Side-chain swaps in a minibinder against a PIN domain nuclease

The target is a PIN domain nuclease from an Acidobacteriota bacterium.

Target sequence: MKYLLDTGVLIHNLIAQSKLSRRALELLADDSSELYLSAASSWEITIKAGTGKLALPERPSEFVIRAIRLMSLQPLDITHSHVAALERLPNHHRDPFDRMLIAQARAEGLVLLTADHNFERYPVKTFWCGT

Starting binder sequence: DELRIIFAALDVLEERMPDARLLGLRVEEEEDGYRIEIRLRLARGRRVEIVFRIRSPEELRRELRRALDRLEREERRQ

Here is the predicted structure of the unmutated complex.
Amino acid sequence: MKYLLDTGVLIHNLIAQSKLSRRALELLADDSSELYLSAASSWEITIKAGTGKLALPERPSEFVIRAIRLMSLQPLDITHSHVAALERLPNHHRDPFDRMLIAQARAEGLVLLTADHNFERYPVKTFWCGT
Amino acid sequence: DELRIIFAALDVLEERMPDARLLGLRVEEEEDGYRIEIRLRLARGRRVEIVFRIRSPEELRRELRRALDRLEREERRQ
């Protein structure tokens, strides 16, 4: 099964696994799971680290590269087609990074891994990762 | 202290296990220290679980390296 990580799930899996459900942890560890990380999440991490909203003991770029390597993530670029897909999304919340993840998950046929209830408001397949 | 432990573990894992996939890393505070649980998939596909205890964050690197040394010896015998 092909999954797209939301930014929170990525961070929790590396530094706060107690915030993820047992089912989510099993899915993330499963050999059959193909895990994708969007450039949108990399961008969001960089922004939040730069503004102090996310405290990392290393540069955001180093954290992202480490995560990709350690978790065997497949990087997912943002394309013009992904950006165009934003036009079809209802306007339920303002987070541009979350909206890009939704657009990409829909366009690429990915199941979005999330612990944020806001994603449930969109026509996108999700897997609930919260406890 | 939990973040210090986590990032020290990630450093050692990248140093010692560059071809392994990290499946999980849990740090649980206990009355007298921390319990560390690391789940890996080795390059050959075998899943392993490393569990150990430390009394302080400063012990993490030494204790994890010792655990990985033991794991590597077991792998050579199989």

All structures here are computer models, so every effect on binding is a prediction and not a measurement.

Variant 1 makes three swaps in the starting binder, the first template. Helix residue E14 touches target L70 and forms a salt bridge with R66, strand residue R41 engages target A29 and D31, and E37 has no steady contact. Say whether E14Y, E37R and R41Q together raise predicted binding.

Result: They do, and this becomes the template. Y14 lies against target I65, R66 and R69, Q41 hydrogen-bonds to D31, and R37 stays clear. Binder R21 also gains a salt bridge with target D31, perhaps compensating for R41. No single swap can be credited.

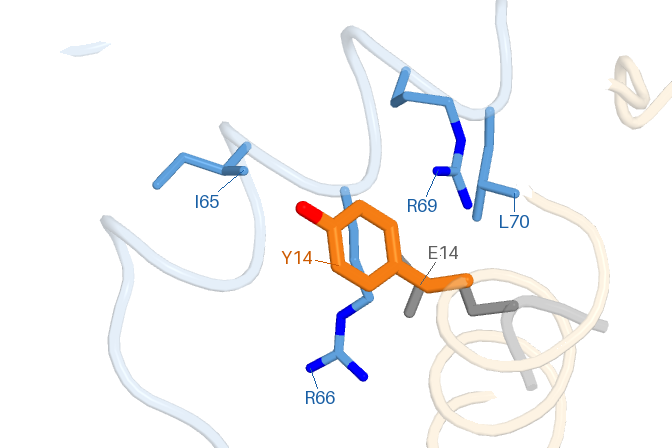
E14Y beside target I65, R66, R69 and L70, with the old side chain gray, the new one orange and target residues blue. Only one of the repeated predictions is pictured each time, with dashes for its possible hydrogen bonds; only those that persist from model to model count as bonds in the text.

In the template, helix residue L10 touches target L70, Q41 bonds to target D31, and R39 has no steady contact. Evaluate L10F, R39E and Q41R together: better binder, worse binder, or equivalent?

Result: A better binder in the model, and the new template. F10 reaches target L14 and I15 as well as L70, R41 recovers its A29 hydrogen bond and D31 salt bridge, and E39 stays clear. Fuller coverage of a hydrophobic patch and the restored charge pair may both help.

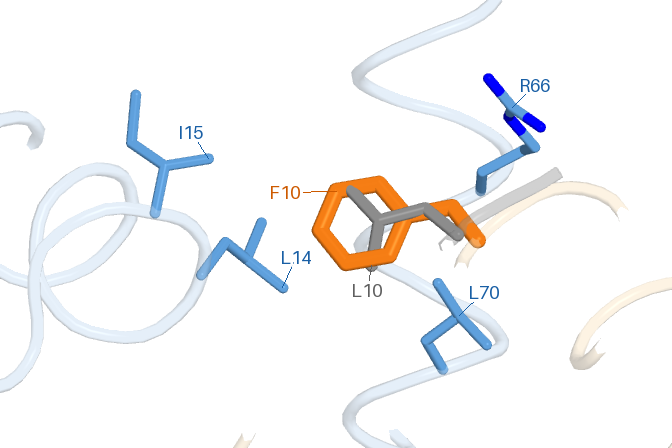
L10F near target L14, I15, R66 and L70.

Binder R21, on the first strand, hydrogen-bonds to the backbone of target L28 and rests against M71 and S72. Does R21P weaken or strengthen the predicted association?

Result: It weakens it greatly, and no reliable complex emerges. Proline lacks arginine's reach and hydrogen-bond donors, and may also distort the strand.

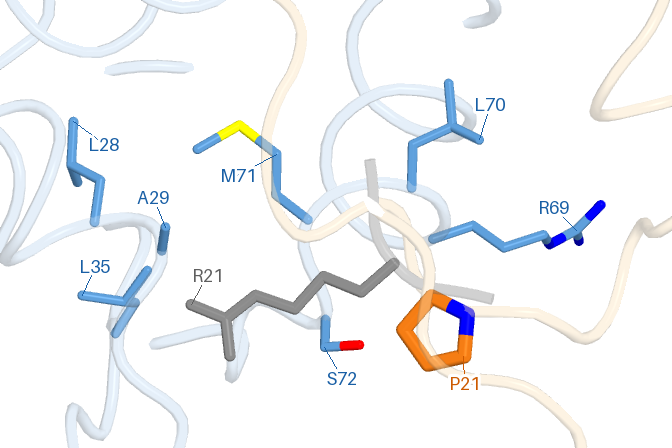
R21P near target L28, M71 and S72.

Binder L23 touches target A29 and makes a backbone hydrogen bond to Q17. Say whether L23M raises predicted binding.

Result: It doesn't; it lowers it sharply, leaving the binder's placement uncertain. Leucine's branched shape may matter, but the contacts don't explain so large a loss from so mild a swap.

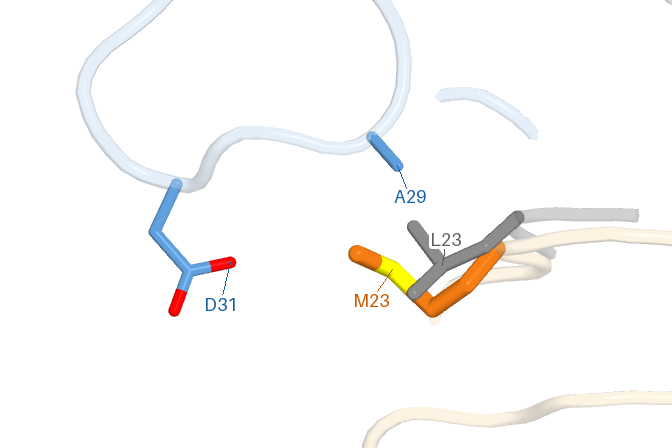
L23M near target A29 and D31.

Binder F7 lies against target P57, E58 and F63. Binder L22 touches target L70 and bonds to it backbone to backbone, while R41 holds A29 and D31. Evaluate F7L, L22F and R41H together: better, worse, or equivalent?

Result: Predicted to be much worse. L7 and F22 keep their partners, and F22 adds target L14. H41 still bonds to D31 but loses the salt bridge and the A29 bond. The weaker charge pairing or altered hydrophobic fit could be responsible.

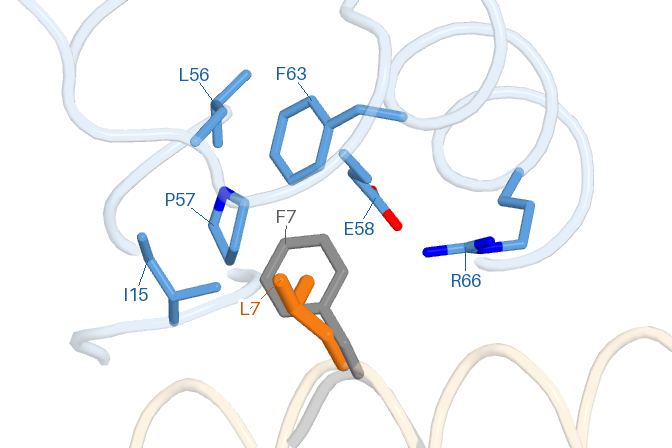
F7L near target P57, E58 and F63.

Binder L22 meets target L70 through both backbone and side chain. Does L22S alone weaken or strengthen the modeled association?

Result: It weakens it severely, with no dependable binding position. Serine could make the same backbone bond, so the loss of hydrophobic bulk is the likelier cause.

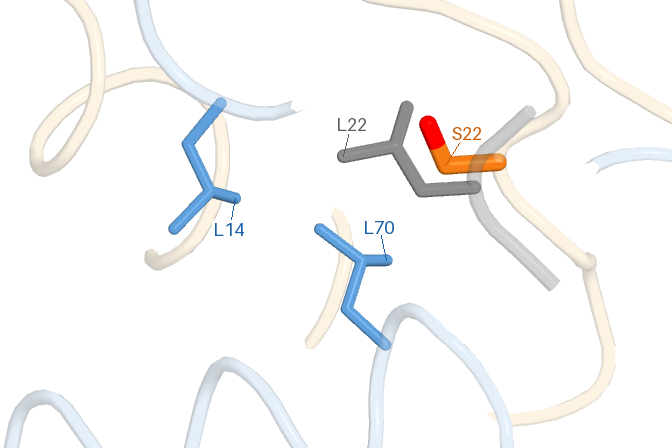
L22S near target L14 and L70.

The template's Y14 rests against target R66 and R69. Say whether Y14E raises predicted binding.

Result: It does, and this becomes the template. E14 regains its salt bridge with target R66 and its contact with L70. An acid seems to suit that arginine better than a ring does, which suggests that variant 1 gained from its other swaps.

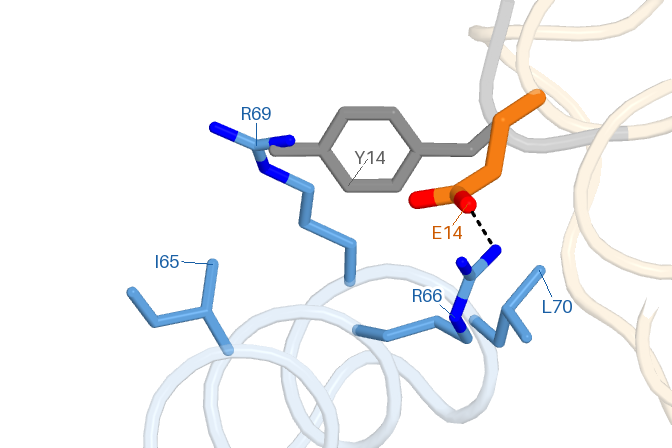
Y14E near target I65, R66, R69 and L70.

Binder L3 touches target I15, E14 pairs with target R66, and L22 sits against target L70. Evaluate L3I, E14Q and L22Q together: better, worse, or equivalent?

Result: Far worse in the prediction. I3 shifts to target P57, Q14 trades the salt bridge for a hydrogen bond, and Q22 keeps its L70 contacts. Losing the charge and putting a polar amide against leucine are both plausible costs.

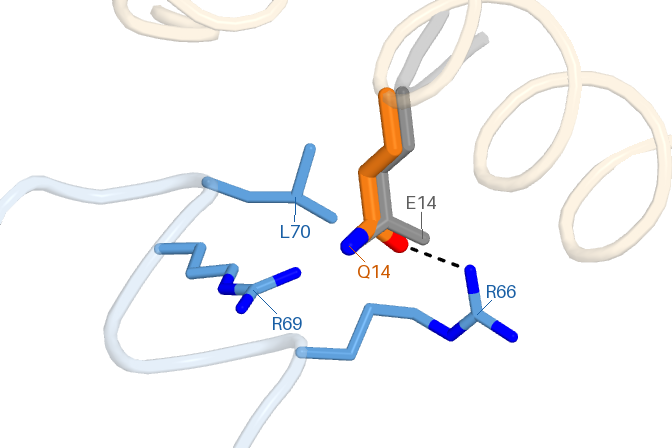
E14Q near target R66, R69 and L70.

Binder D11 forms a salt bridge with target R66, R21 bonds to the backbone of target L28 and M71, and L23 touches target A29. Does combining D11K, R21W and L23K weaken or strengthen the predicted association?

Result: It weakens it drastically, and the model cannot place the binder reliably. K11 may repel target R66, but the other swaps alter sensitive positions too.

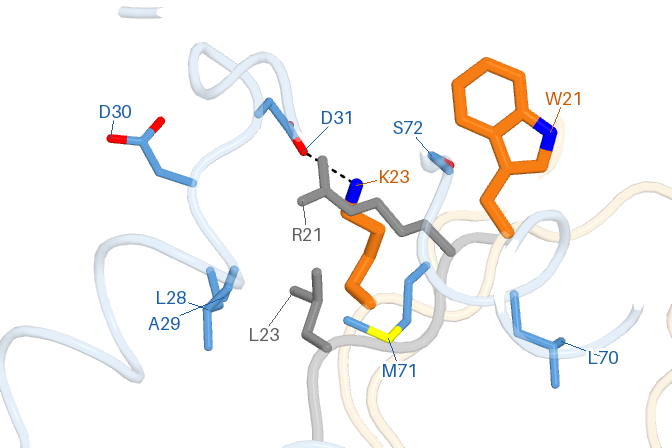
R21W and L23K near target L28, A29, D31, M71 and S72.

Binder E2 only grazes target I15, F7 covers target I15, P57, E58 and F63, and R41 holds target A29 and D31. Say whether E2Y, F7I and R41M together raise predicted binding.

Result: They don't; they lower it greatly, and no convincing complex forms. Isoleucine offers less surface than phenylalanine and methionine cannot form a salt bridge, so either might contribute.

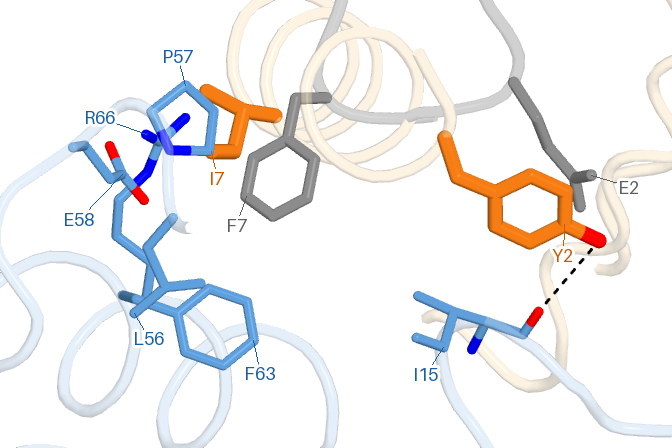
F7I and E2Y near target I15, P57, E58 and F63.

Binder L3 touches target I15, D11 pairs with target R66, and R21 bonds to the target backbone at L28 and M71. Evaluate L3R, D11T and R21F together: better, worse, or equivalent?

Result: Much worse as modeled, with no trustworthy placement. The swaps put a charge beside a hydrophobic residue, remove an acid and discard hydrogen-bond donors, and these effects can't be separated.

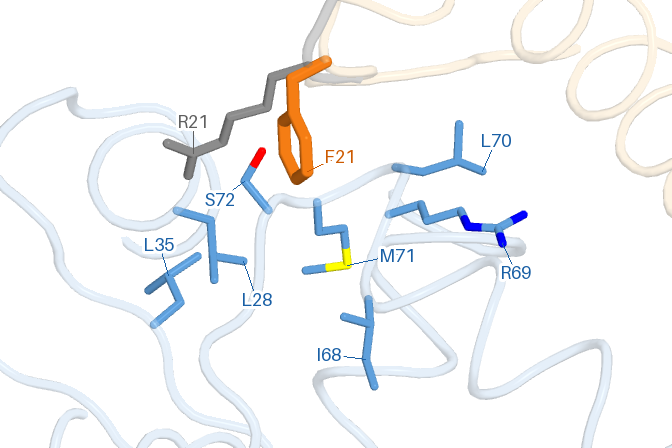
R21F, overlaid on the template's pose, near target L28, M71 and S72.

Binder L3, near the start of the helix, touches target I15. Does L3I alone weaken or strengthen the predicted association?

Result: It does neither, and the template stays. I3 keeps target I15 and adds P57. Either branched hydrophobic residue seems adequate, so the loss in variant 8 more likely involves E14Q, L22Q or both.

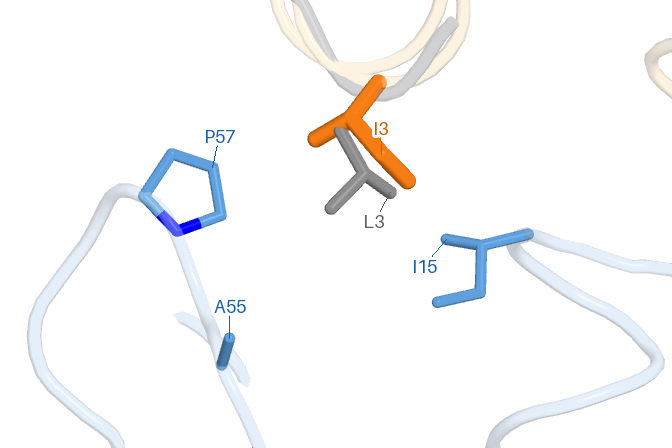
L3I near target I15, A55 and P57.

Binder R21 bonds to target L28 and M71, R41 engages target A29 and D31, and V27 has no steady contact. Say whether R21F, V27R and R41L together raise predicted binding.

Result: They don't; it falls steeply, and the docking becomes uncertain. Neither phenylalanine nor leucine can replace arginine's polar bonds, though V27R might also disturb the binder's fold.

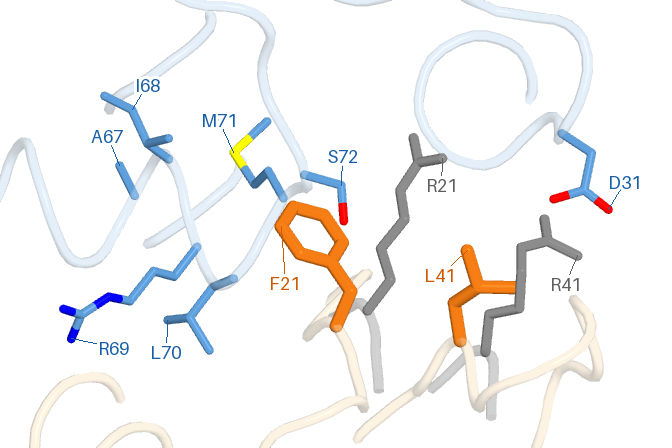
R21F and R41L, overlaid on the template's pose, near target D31, M71 and S72.

Binder I6 touches target I15, F10 spans target L14, I15, R66 and L70, and R26 brushes target Q17, S18 and L25. Evaluate I6K, F10L and R26L together: better, worse, or equivalent?

Result: Predicted to be far worse. K6 still touches target I15 and bonds to its backbone, L10 loses L14 and I15, and L26 has no steady contact. Poorer coverage of the hydrophobic patch would fit variant 2, but neither variant isolates position 10.

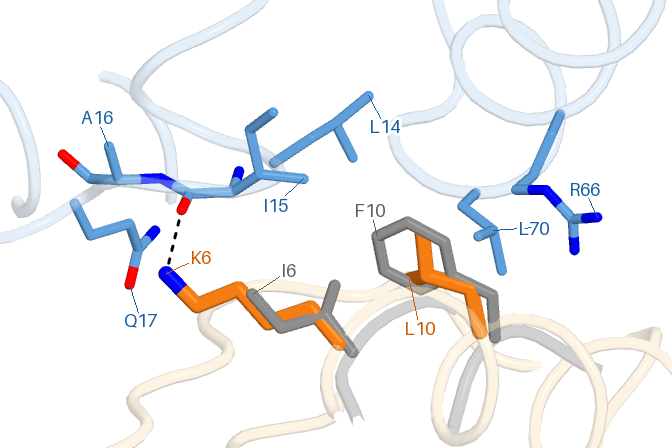
F10L and I6K near target L14, I15, R66 and L70.

Binder L3 touches target I15, L23 touches target A29, and R47 just skims A29. Does combining L3A, L23A and R47E weaken or strengthen the modeled association?

Result: It weakens it greatly, leaving no credible arrangement. The alanines strip away hydrophobic surface, and E47 may bring negative charge near target D30 and D31.

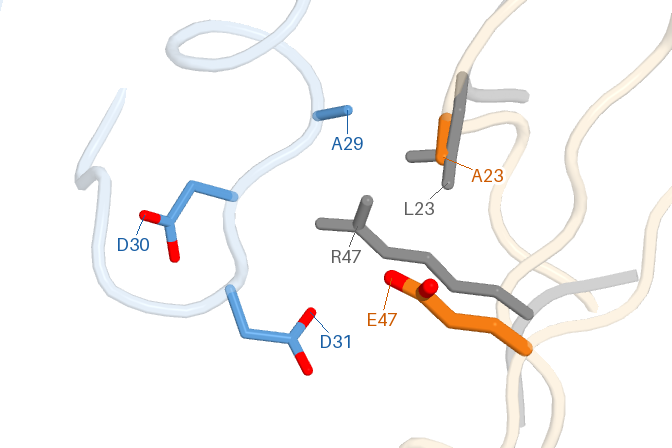
L23A and R47E near target A29, D30 and D31.

Binder R21 bonds to target L28 and M71, L22 sits against target L70, and R47 lies at the fringe by target A29. Say whether R21E, L22F and R47I together raise predicted binding.

Result: They don't; they lower it sharply, and the model settles on no reliable complex. Glutamate cannot donate hydrogen bonds to backbone carbonyls, and L22F also features in the loss in variant 5, so both are suspects.

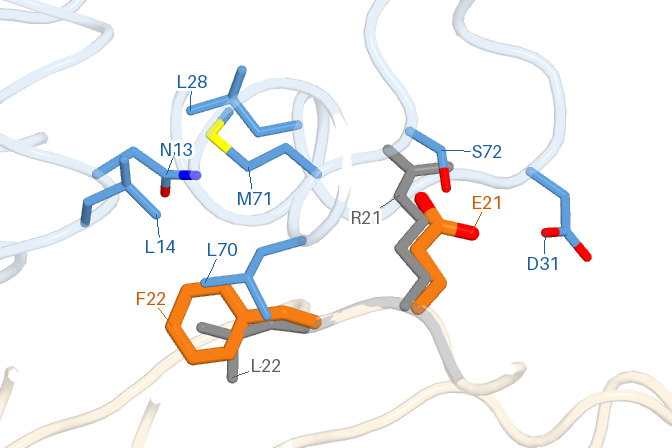
R21E and L22F, overlaid on the template's pose, near target L14, L28, L70 and M71.

Binder F7 covers target I15, P57, E58 and F63. Evaluate F7Y: better, worse, or equivalent?

Result: A much worse binder in the prediction. Y7 keeps target P57, E58 and F63 but loses I15. The added hydroxyl may fit poorly in this largely hydrophobic site, although the contacts only partly explain the drop.

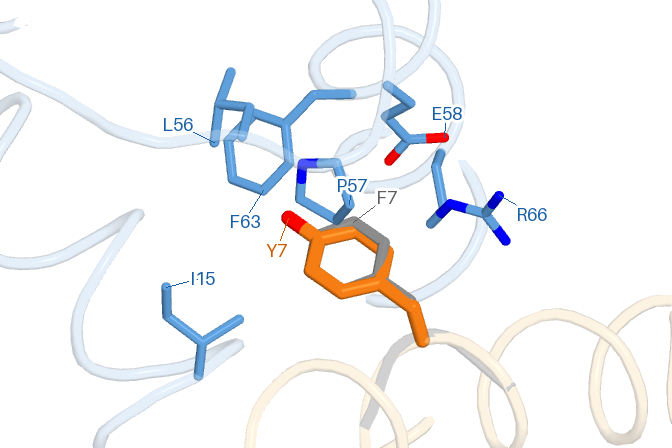
F7Y near target I15, P57, E58 and F63.

The best design overall is variant 7, predicted to bind far better than the start. It carries L10F, E37R and R39E, with E14 and R41 restored. Of these three swaps, only L10F touches the target steadily.

Final binder sequence: DELRIIFAAFDVLEERMPDARLLGLRVEEEEDGYRIRIELRLARGRRVEIVFRIRSPEELRRELRRALDRLEREERRQ

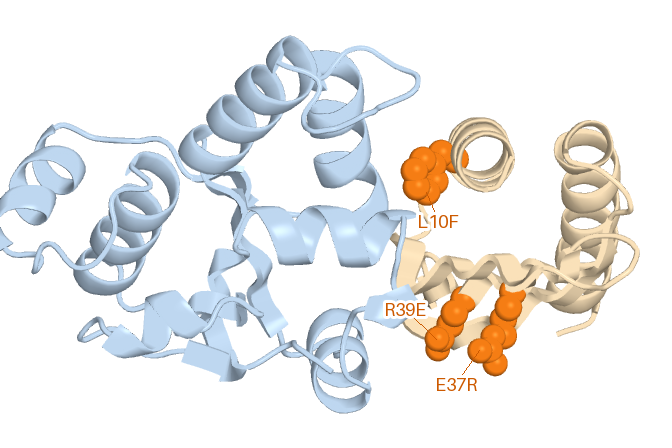
The final complex, with the target pale blue, the binder pale orange and side chains that differ from the start as orange spheres.

Along the binder's helix, the predictions favor hydrophobic side chains facing target L14, I15, P57, F63 and L70: leucine or isoleucine at 3, isoleucine at 6, and phenylalanine at 7 and 10. They favor acids at 11 and 14 to meet target R66. On the binder's strands, they favor leucines at 22 and 23 against target L70 and A29, arginine at 21 for the backbone of target L28 and M71, and arginine at 41 for target A29 and D31.

The evidence is firmest at binder positions 3, 7, 14, 21, 22 and 23, which are tested singly. The predictions argue against tyrosine at 7 or 14, proline at 21, serine at 22 and methionine at 23, and they show that even a conservative swap can be costly here.